Substitutions in a minibinder directed against a YceI family protein

The target was a YceI family protein from Paracoccaceae.

Target sequence: MIRAIPTILAFMAVPLAAYAEPQAYRIDTSHSQAVFSFNHHGFSQVSGILTGISGTILFDRDAPEASSVTAAIPLASLTTGHEDQDRDILSPDFLGAEKAPEVTFRSSSIEVVGIDRALIGGELSLNGITKQVVLDTVLRKDGVSMKGTPTLGLEATTTLLRSDFGAGRSAPDNSDMIEVRLSIEAAQAGQQ

Starting minibinder sequence: SEEREEMIERLRRLFAFFRRVAARSSDGSSSRRTIALLQAKFRERLSPAQRELFDAVKAEFDR

The predicted pose of the binder on its target:
Amino acid sequence: MIRAIPTILAFMAVPLAAYAEPQAYRIDTSHSQAVFSFNHHGFSQVSGILTGISGTILFDRDAPEASSVTAAIPLASLTTGHEDQDRDILSPDFLGAEKAPEVTFRSSSIEVVGIDRALIGGELSLNGITKQVVLDTVLRKDGVSMKGTPTLGLEATTTLLRSDFGAGRSAPDNSDMIEVRLSIEAAQAGQQ
Amino acid sequence: SEEREEMIERLRRLFAFFRRVAARSSDGSSSRRTIALLQAKFRERLSPAQRELFDAVKAEFDR
Repeated sequence: MIRAIPTILAFMAVPLAAYAEPQAYRIDTSHSQAVFSFNHHGFSQVSGILTGISGTILFDRDAPEASSVTAAIPLASLTTGHEDQDRDILSPDFLGAEKAPEVTFRSSSIEVVGIDRALIGGELSLNGITKQVVLDTVLRKDGVSMKGTPTLGLEATTTLLRSDFGAGRSAPDNSDMIEVRLSIEAAQAGQQ
Repeated sequence: SEEREEMIERLRRLFAFFRRVAARSSDGSSSRRTIALLQAKFRERLSPAQRELFDAVKAEFDR
């Protein structure tokens, strides 16, 4: 069995680029969205969309668990397609958008659990309340856009409990569990 | 077997991650509820033999 280890010194000197610092990616607000759903009285799953997601991903390809994410979502972007329902969801009884107009997330730990799949633990702030949540995240693409900009495509899911954020009114008739599905595009910062 | 030991080690890393997330919560009860839901999703996709390993490793972390 060959021991190639004796050339480690040369290897360590040559691949400086392989040990480069994490690269910053800016979330593309026009191609990033969250879809949420809840159960309405057992009859249906009601879905809504949140858009305008902004933030930064510091992505370390060589040590993905050293990566980080910060993101913000304006609650004003929320729509279920029904204005009265949207108003109710944004009200003080639920998401309290007047007092806390953004949902924010800041990652604190990442655990790789499969090929291109990781769990991202972090702080979610919603309705003025901050809780630890976990995103089950898939890297769909690590590529280059048509403009030549390095670009990431990510999908993530999580389940939230409205009661954790003081927004549990009408549970369980309107379910306490909210299923969230994120689609995120992020372009490397400083590239054209 | 070596395959079994590799699975146990992956499960230990997974449960250590969940412990770290729970420890960061000022109200551990809320993060524990959503962590339990995610754990159930992981367990559901496992084979019966893997579920036995999952449950055994979870019991280590629950003590």

All structures, and all judgments of whether binding rose, fell or held, were computed rather than measured.

The first mutant, p.Leu38Ser in the binder's second helix, was predicted to boost binding over the starting design. Leucine had rested against target Leu119 and Val134, whereas serine touched only Val134. Elsewhere, binder Phe18 reached target Val134, binder Val21 moved from Val134 to target Gln132, and binder Arg33 gained a hydrogen bond to target Ser163. Binder Ser25 and Thr34 lost their packing against target Gln132 and Leu161, respectively. The smaller side chain may have let the helices settle more comfortably on the target. This mutant became the baseline.

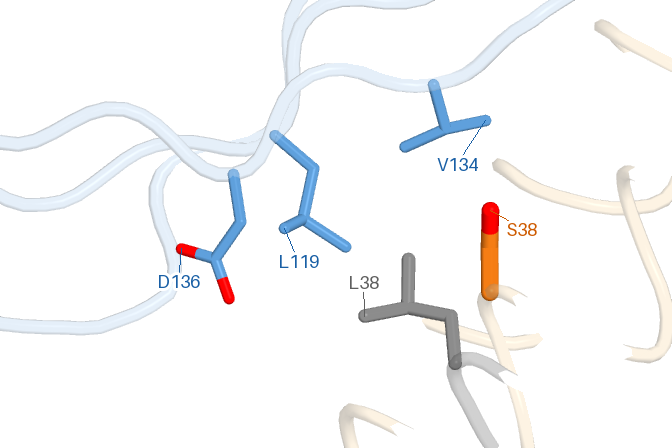
The p.Leu38Ser site, with the old side chain in gray, the new one in orange, and target Leu119, Val134 and Asp136 in blue. Throughout, dashed lines are the polar contacts of just the one model drawn; the text counts only contacts that most of the models share.

In the same helix, p.Ile35Thr was strongly disfavored by the calculation. Isoleucine had only grazed target Gln132, yet the mutant could not be placed reliably on the target. So slight a contact did not explain the loss; possibly the hydrophobic side chain supported the binder's own fold. Ile35 was retained.

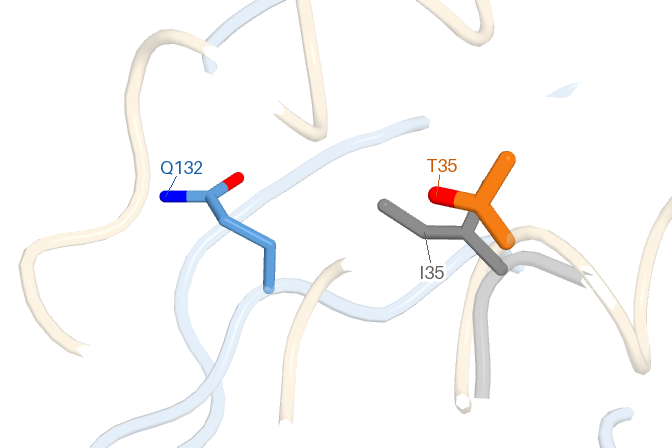
The p.Ile35Thr mutant laid onto the earlier design's pose, with target Gln132.

The neighboring substitution p.Thr34Ser was expected to leave affinity about unchanged and was not adopted. Threonine had packed against target Val133 and formed a hydrogen bond with Asp164, while serine made only marginal contact with these residues and Gln132. The threonine's interactions therefore appeared to contribute little.

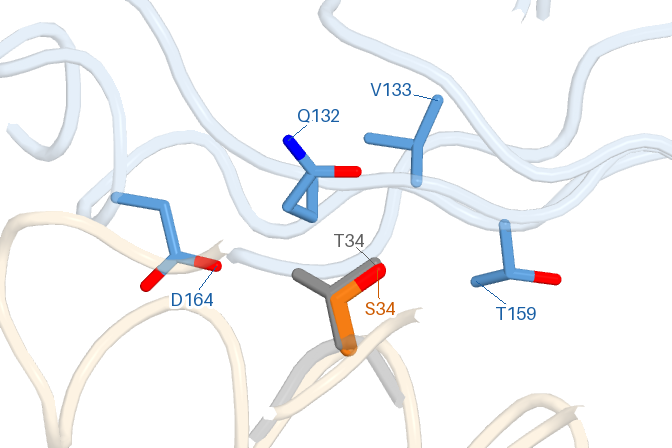
The p.Thr34Ser site with target Gln132, Val133, Thr159 and Asp164.

Farther along the second helix, p.Arg45Asn was computed to be neutral. Arginine had formed a salt bridge with target Asp136 while lying close to the like charge of target Arg117. The shorter asparagine lost the bridge and scarcely reached Arg117. Removing an attraction and a repulsion together may have balanced out, and the baseline stood.

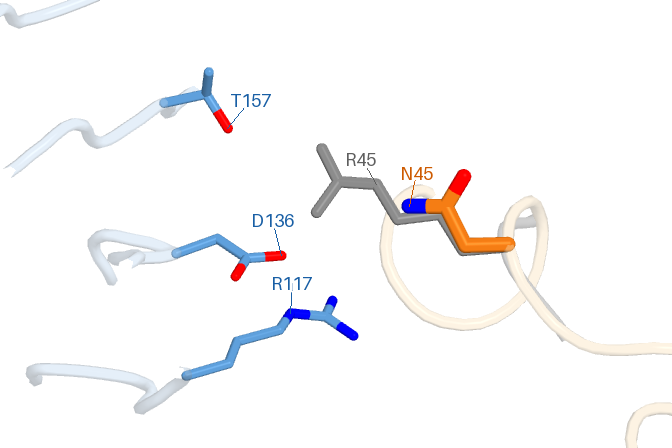
The p.Arg45Asn site with target Arg117, Asp136 and Thr157.

One turn earlier, p.Phe42Gln was predicted to preserve binding. The phenyl ring had lain against target Val113 and Leu119. Glutamine kept the Leu119 contact and formed hydrogen bonds with target Arg117 and Asp136. Binder Arg33 also gained a salt bridge to target Asp176, and binder Arg45 packed against Arg117. Polar interactions apparently compensated for the lost ring on this mixed surface, but without a net gain the substitution was not carried forward.

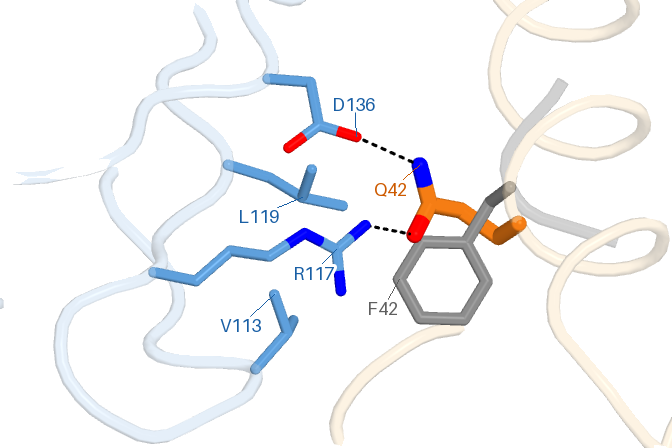
The p.Phe42Gln site with target Val113, Arg117, Leu119 and Asp136.

In the first helix, p.Leu14Phe was expected to reduce affinity and was discarded. Leucine had sat at the fringe of target Glu111, Val113 and Leu119. Phenylalanine packed directly against Leu119, and binder Val21 regained target Val134, but binder Phe42 lost its own contact with Leu119. The added ring may have competed for a surface that was already occupied.

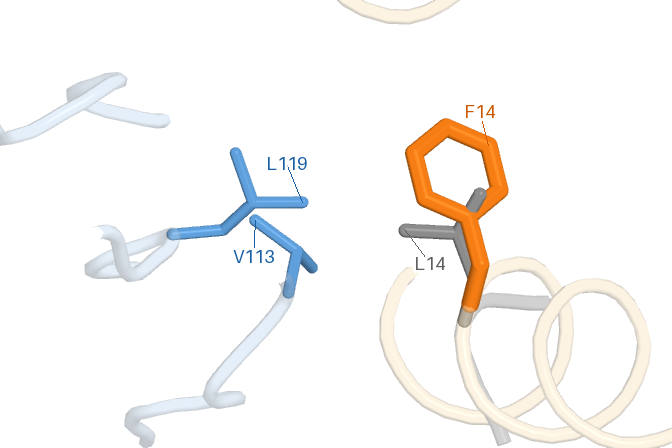
The p.Leu14Phe site with target Val113 and Leu119.

Also in the first helix, p.Phe17Gly was predicted to diminish binding greatly. The ring had covered a strand surface formed by target Ser109, Ile110, Glu111, Leu119, Gly121 and Val134, whereas glycine only brushed Glu111, Val113 and Leu119. The binder shifted: its Arg13 lost the salt bridge to target Glu111, its Val21 moved from target Gln132 to Glu111, its Arg24 moved from target Ser108 to Ser109, and its Thr34 met target Val134. Phe17 was kept. It probably anchored the pose by filling the space over Gly121, although glycine may also have weakened the helix.

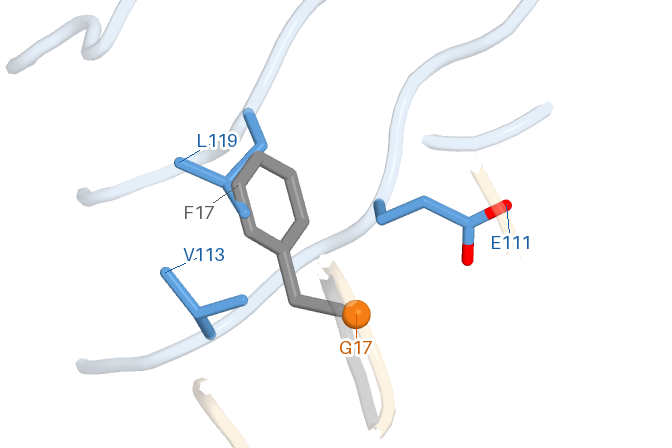
The p.Phe17Gly site, with the old binder laid onto the new pose, beside target Glu111, Val113 and Leu119.

The second-helix mutant p.Ile35Gln was computed to be highly unfavorable and was set aside. As with threonine, no dependable binding arrangement emerged, and the isoleucine's faint contact with target Gln132 could not account for this. Because glutamine generally suits helices, lost hydrophobicity was a more plausible shared cause than poor helix formation.

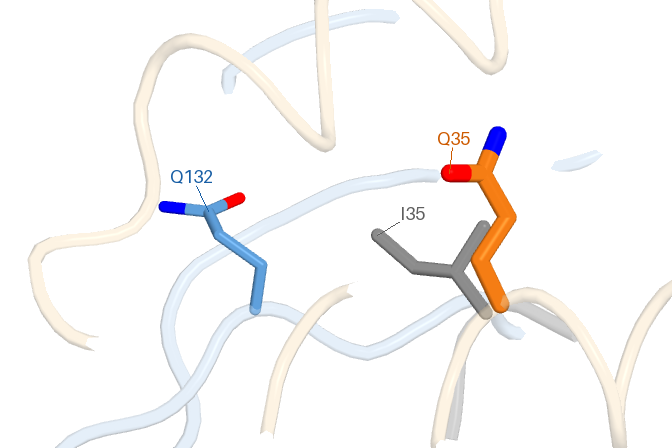
The p.Ile35Gln mutant laid onto the earlier design's pose, with target Gln132.

At the adjacent position, p.Thr34Met was expected to enhance affinity. Methionine gave up the threonine's hydrogen bond to target Asp164, kept the contact with Val133, and also packed against target Lys131, Leu160, Leu161, Asp164 and Phe165. Its long, flexible side chain seemed to fill a partly hydrophobic recess between the target's strands and a helix, which neither threonine nor serine could span. This mutant, carrying p.Thr34Met/p.Leu38Ser, became the baseline.

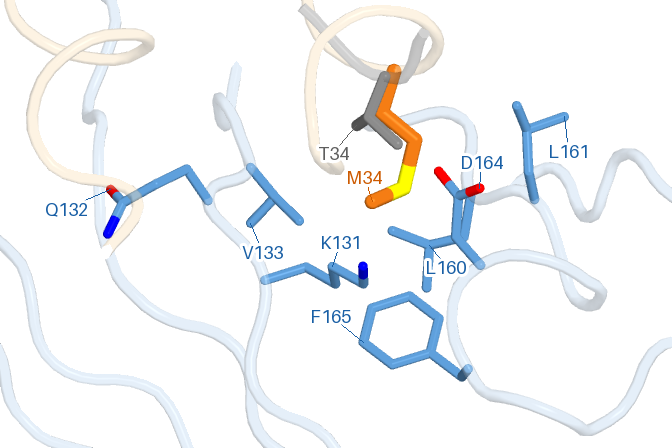
The p.Thr34Met site with target Lys131, Gln132, Val133, Leu160, Leu161, Asp164 and Phe165.

On that background, p.Phe42Trp in the second helix was disfavored by the calculation. Both rings lay against target Val113, Arg117 and Leu119, and binder Arg45 gained packing against Arg117, so the contacts offered no clear explanation. Since glutamine had been tolerated here, the larger indole may have been too bulky to fit well. Phe42 remained.

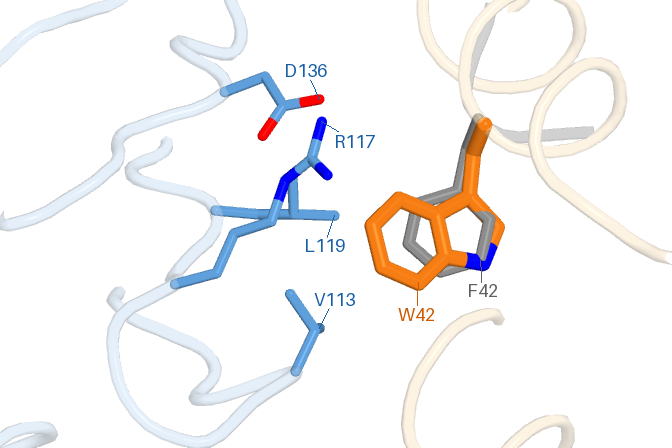
The p.Phe42Trp site with target Val113, Arg117, Leu119 and Asp136.

The nearby p.Arg45Gln was predicted to have little effect on binding and was not retained. Glutamine replaced the like-charge approach to target Arg117 with a hydrogen bond but forfeited the salt bridge to target Asp136. Together with the asparagine result, this suggested that a positive charge here brought no net benefit.

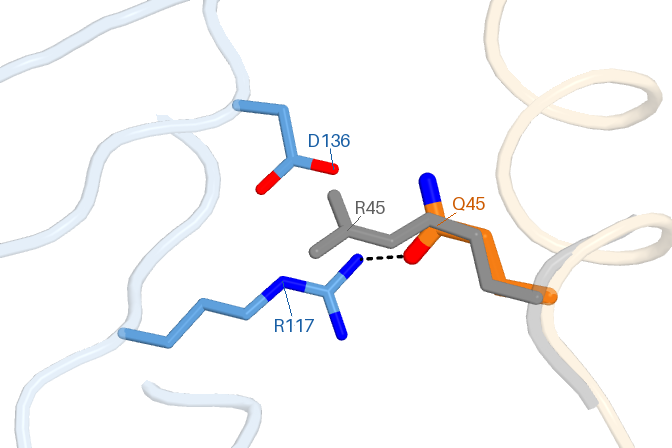
The p.Arg45Gln site with target Arg117 and Asp136.

In the loop after the first helix, p.Ser25Gly was neither favored nor disfavored by the calculation. Serine and glycine each only skimmed target Gln132, so there was probably little to lose by removing the side chain. The baseline was unchanged.

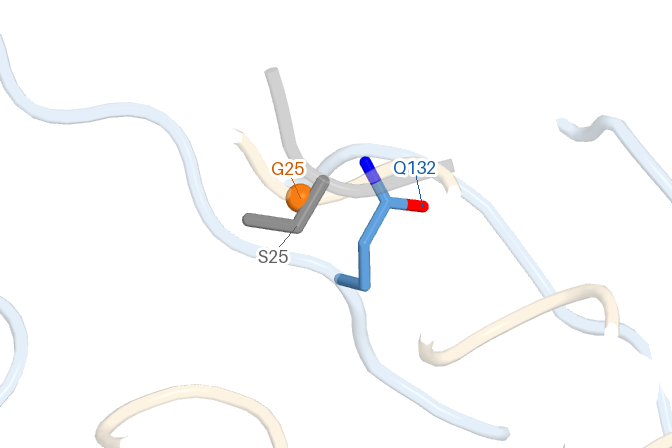
The p.Ser25Gly site with target Gln132.

At the end of the first helix, p.Arg24Asn was expected to maintain affinity. Asparagine preserved the hydrogen bond to target Ser108 and the packing against Gln132, losing only the packing against Ser108. A shorter, uncharged polar residue thus seemed sufficient, though it offered no advantage and Arg24 stayed.

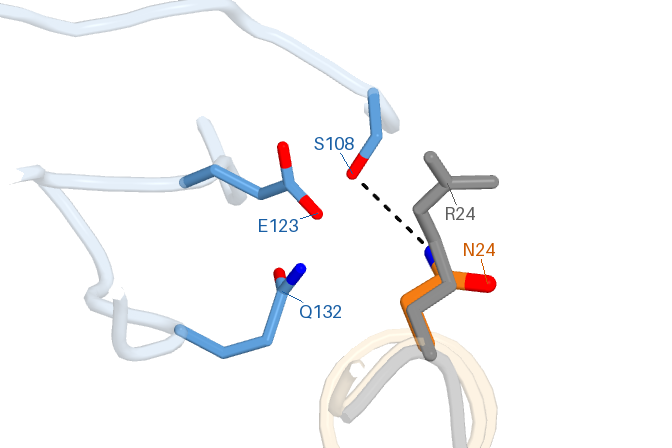
The p.Arg24Asn site with target Ser108, Glu123 and Gln132.

The third-helix substitution p.Ala56Glu was computed to be neutral and was not taken up. Neither residue made persistent contact with the target, and the added charge presumably faced solvent.

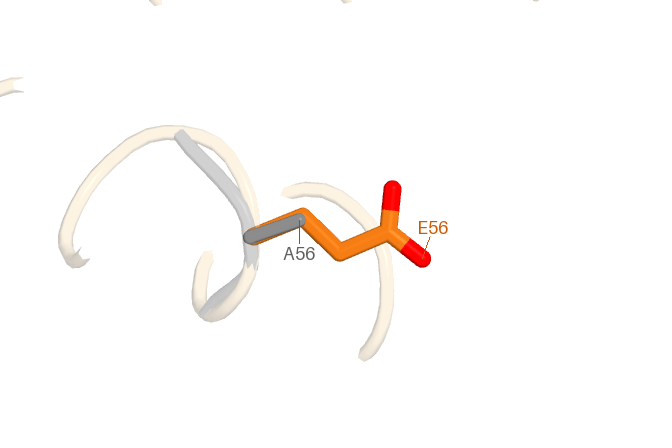
The p.Ala56Glu site, with no target residue close enough to be drawn.

Binding was predicted to hold steady with p.Ala16Gly in the first helix. Unlike the adjacent binder residue Phe17, this position engaged the target neither before nor after substitution. Its tolerance of glycine suggested that the loss at position 17 owed more to the missing ring than to helix flexibility. Ala16 was kept.

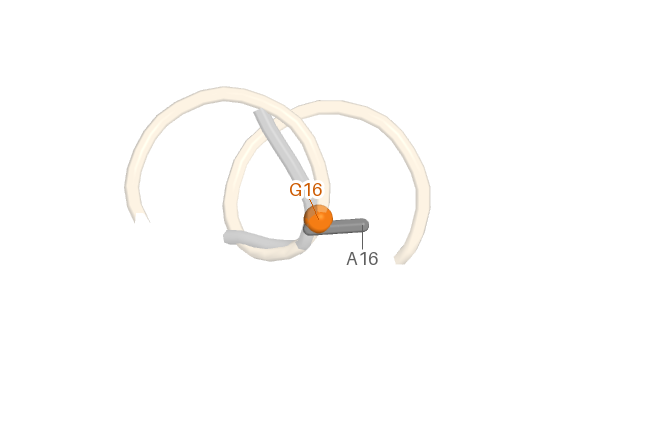
The p.Ala16Gly site, with no target residue within drawing range.

In the second helix, p.Glu44Ala was expected to leave affinity much as it was. Neither glutamate nor alanine had a stable partner on the target, so the charge appeared dispensable for binding. The baseline was retained.

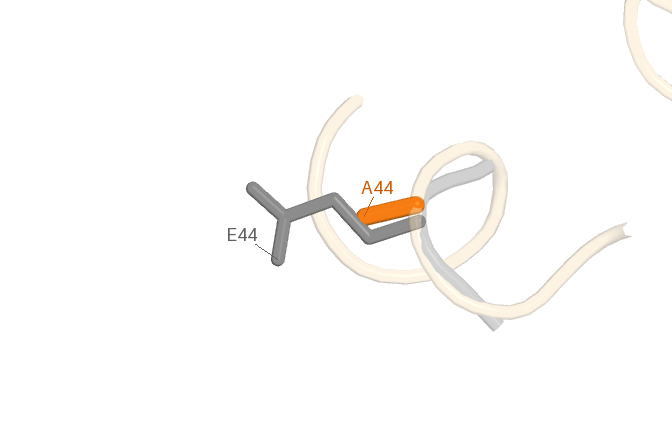
The p.Glu44Ala site, with no target residue near enough to show.

The mutant p.Ile35Leu, in the same helix, was computed to be comparable to the baseline and was not adopted. Isoleucine had no lasting target contact on this background, while leucine leaned against target Val133 to no evident benefit. The contrast with threonine and glutamine, although those were tested on the earlier baseline, supported a need for a hydrophobic side chain here.

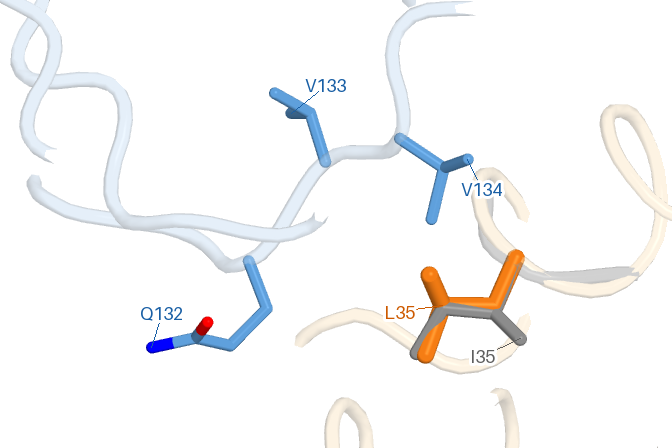
The p.Ile35Leu site with target Gln132, Val133 and Val134.

The best design overall was p.Thr34Met/p.Leu38Ser. Together these substitutions were predicted to boost binding over the starting design, and the interface was modelled with confidence.

Final minibinder sequence: SEEREEMIERLRRLFAFFRRVAARSSDGSSSRRMIALSQAKFRERLSPAQRELFDAVKAEFDR

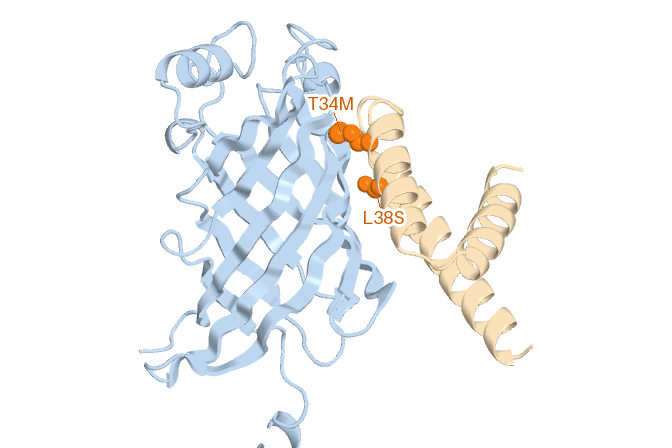
The whole final complex, with the target in pale blue, the binder in pale orange, and the side chains of p.Thr34Met/p.Leu38Ser as orange spheres.

Against this target, the predictions favored a binder built around nonpolar anchors. The aromatic Phe17 covered the strand surface around target Leu119, Gly121 and Val134, with binder Phe18 and Val21 alongside, and the long, flexible Met34 reached toward target Val133, Leu160 and Phe165. Binder position 38 was better served by a small serine than by leucine. Position 35 appeared to need an aliphatic residue such as isoleucine or leucine despite having little target contact, and position 42 accepted phenylalanine or glutamine.

Around this core, modelled salt bridges joined binder Arg13 and Arg20 to target Glu111, binder Arg33 to target Asp164 and Asp176, and binder Lys41 to target Glu179, although none of these binder residues was substituted to test its contribution. The changes tried at binder positions 16, 24, 25, 44, 45 and 56 made little predicted difference. The calculations argued most strongly against glycine at position 17 and polar residues at position 35, and also against added aromatic bulk in the form of phenylalanine at position 14 or tryptophan at position 42.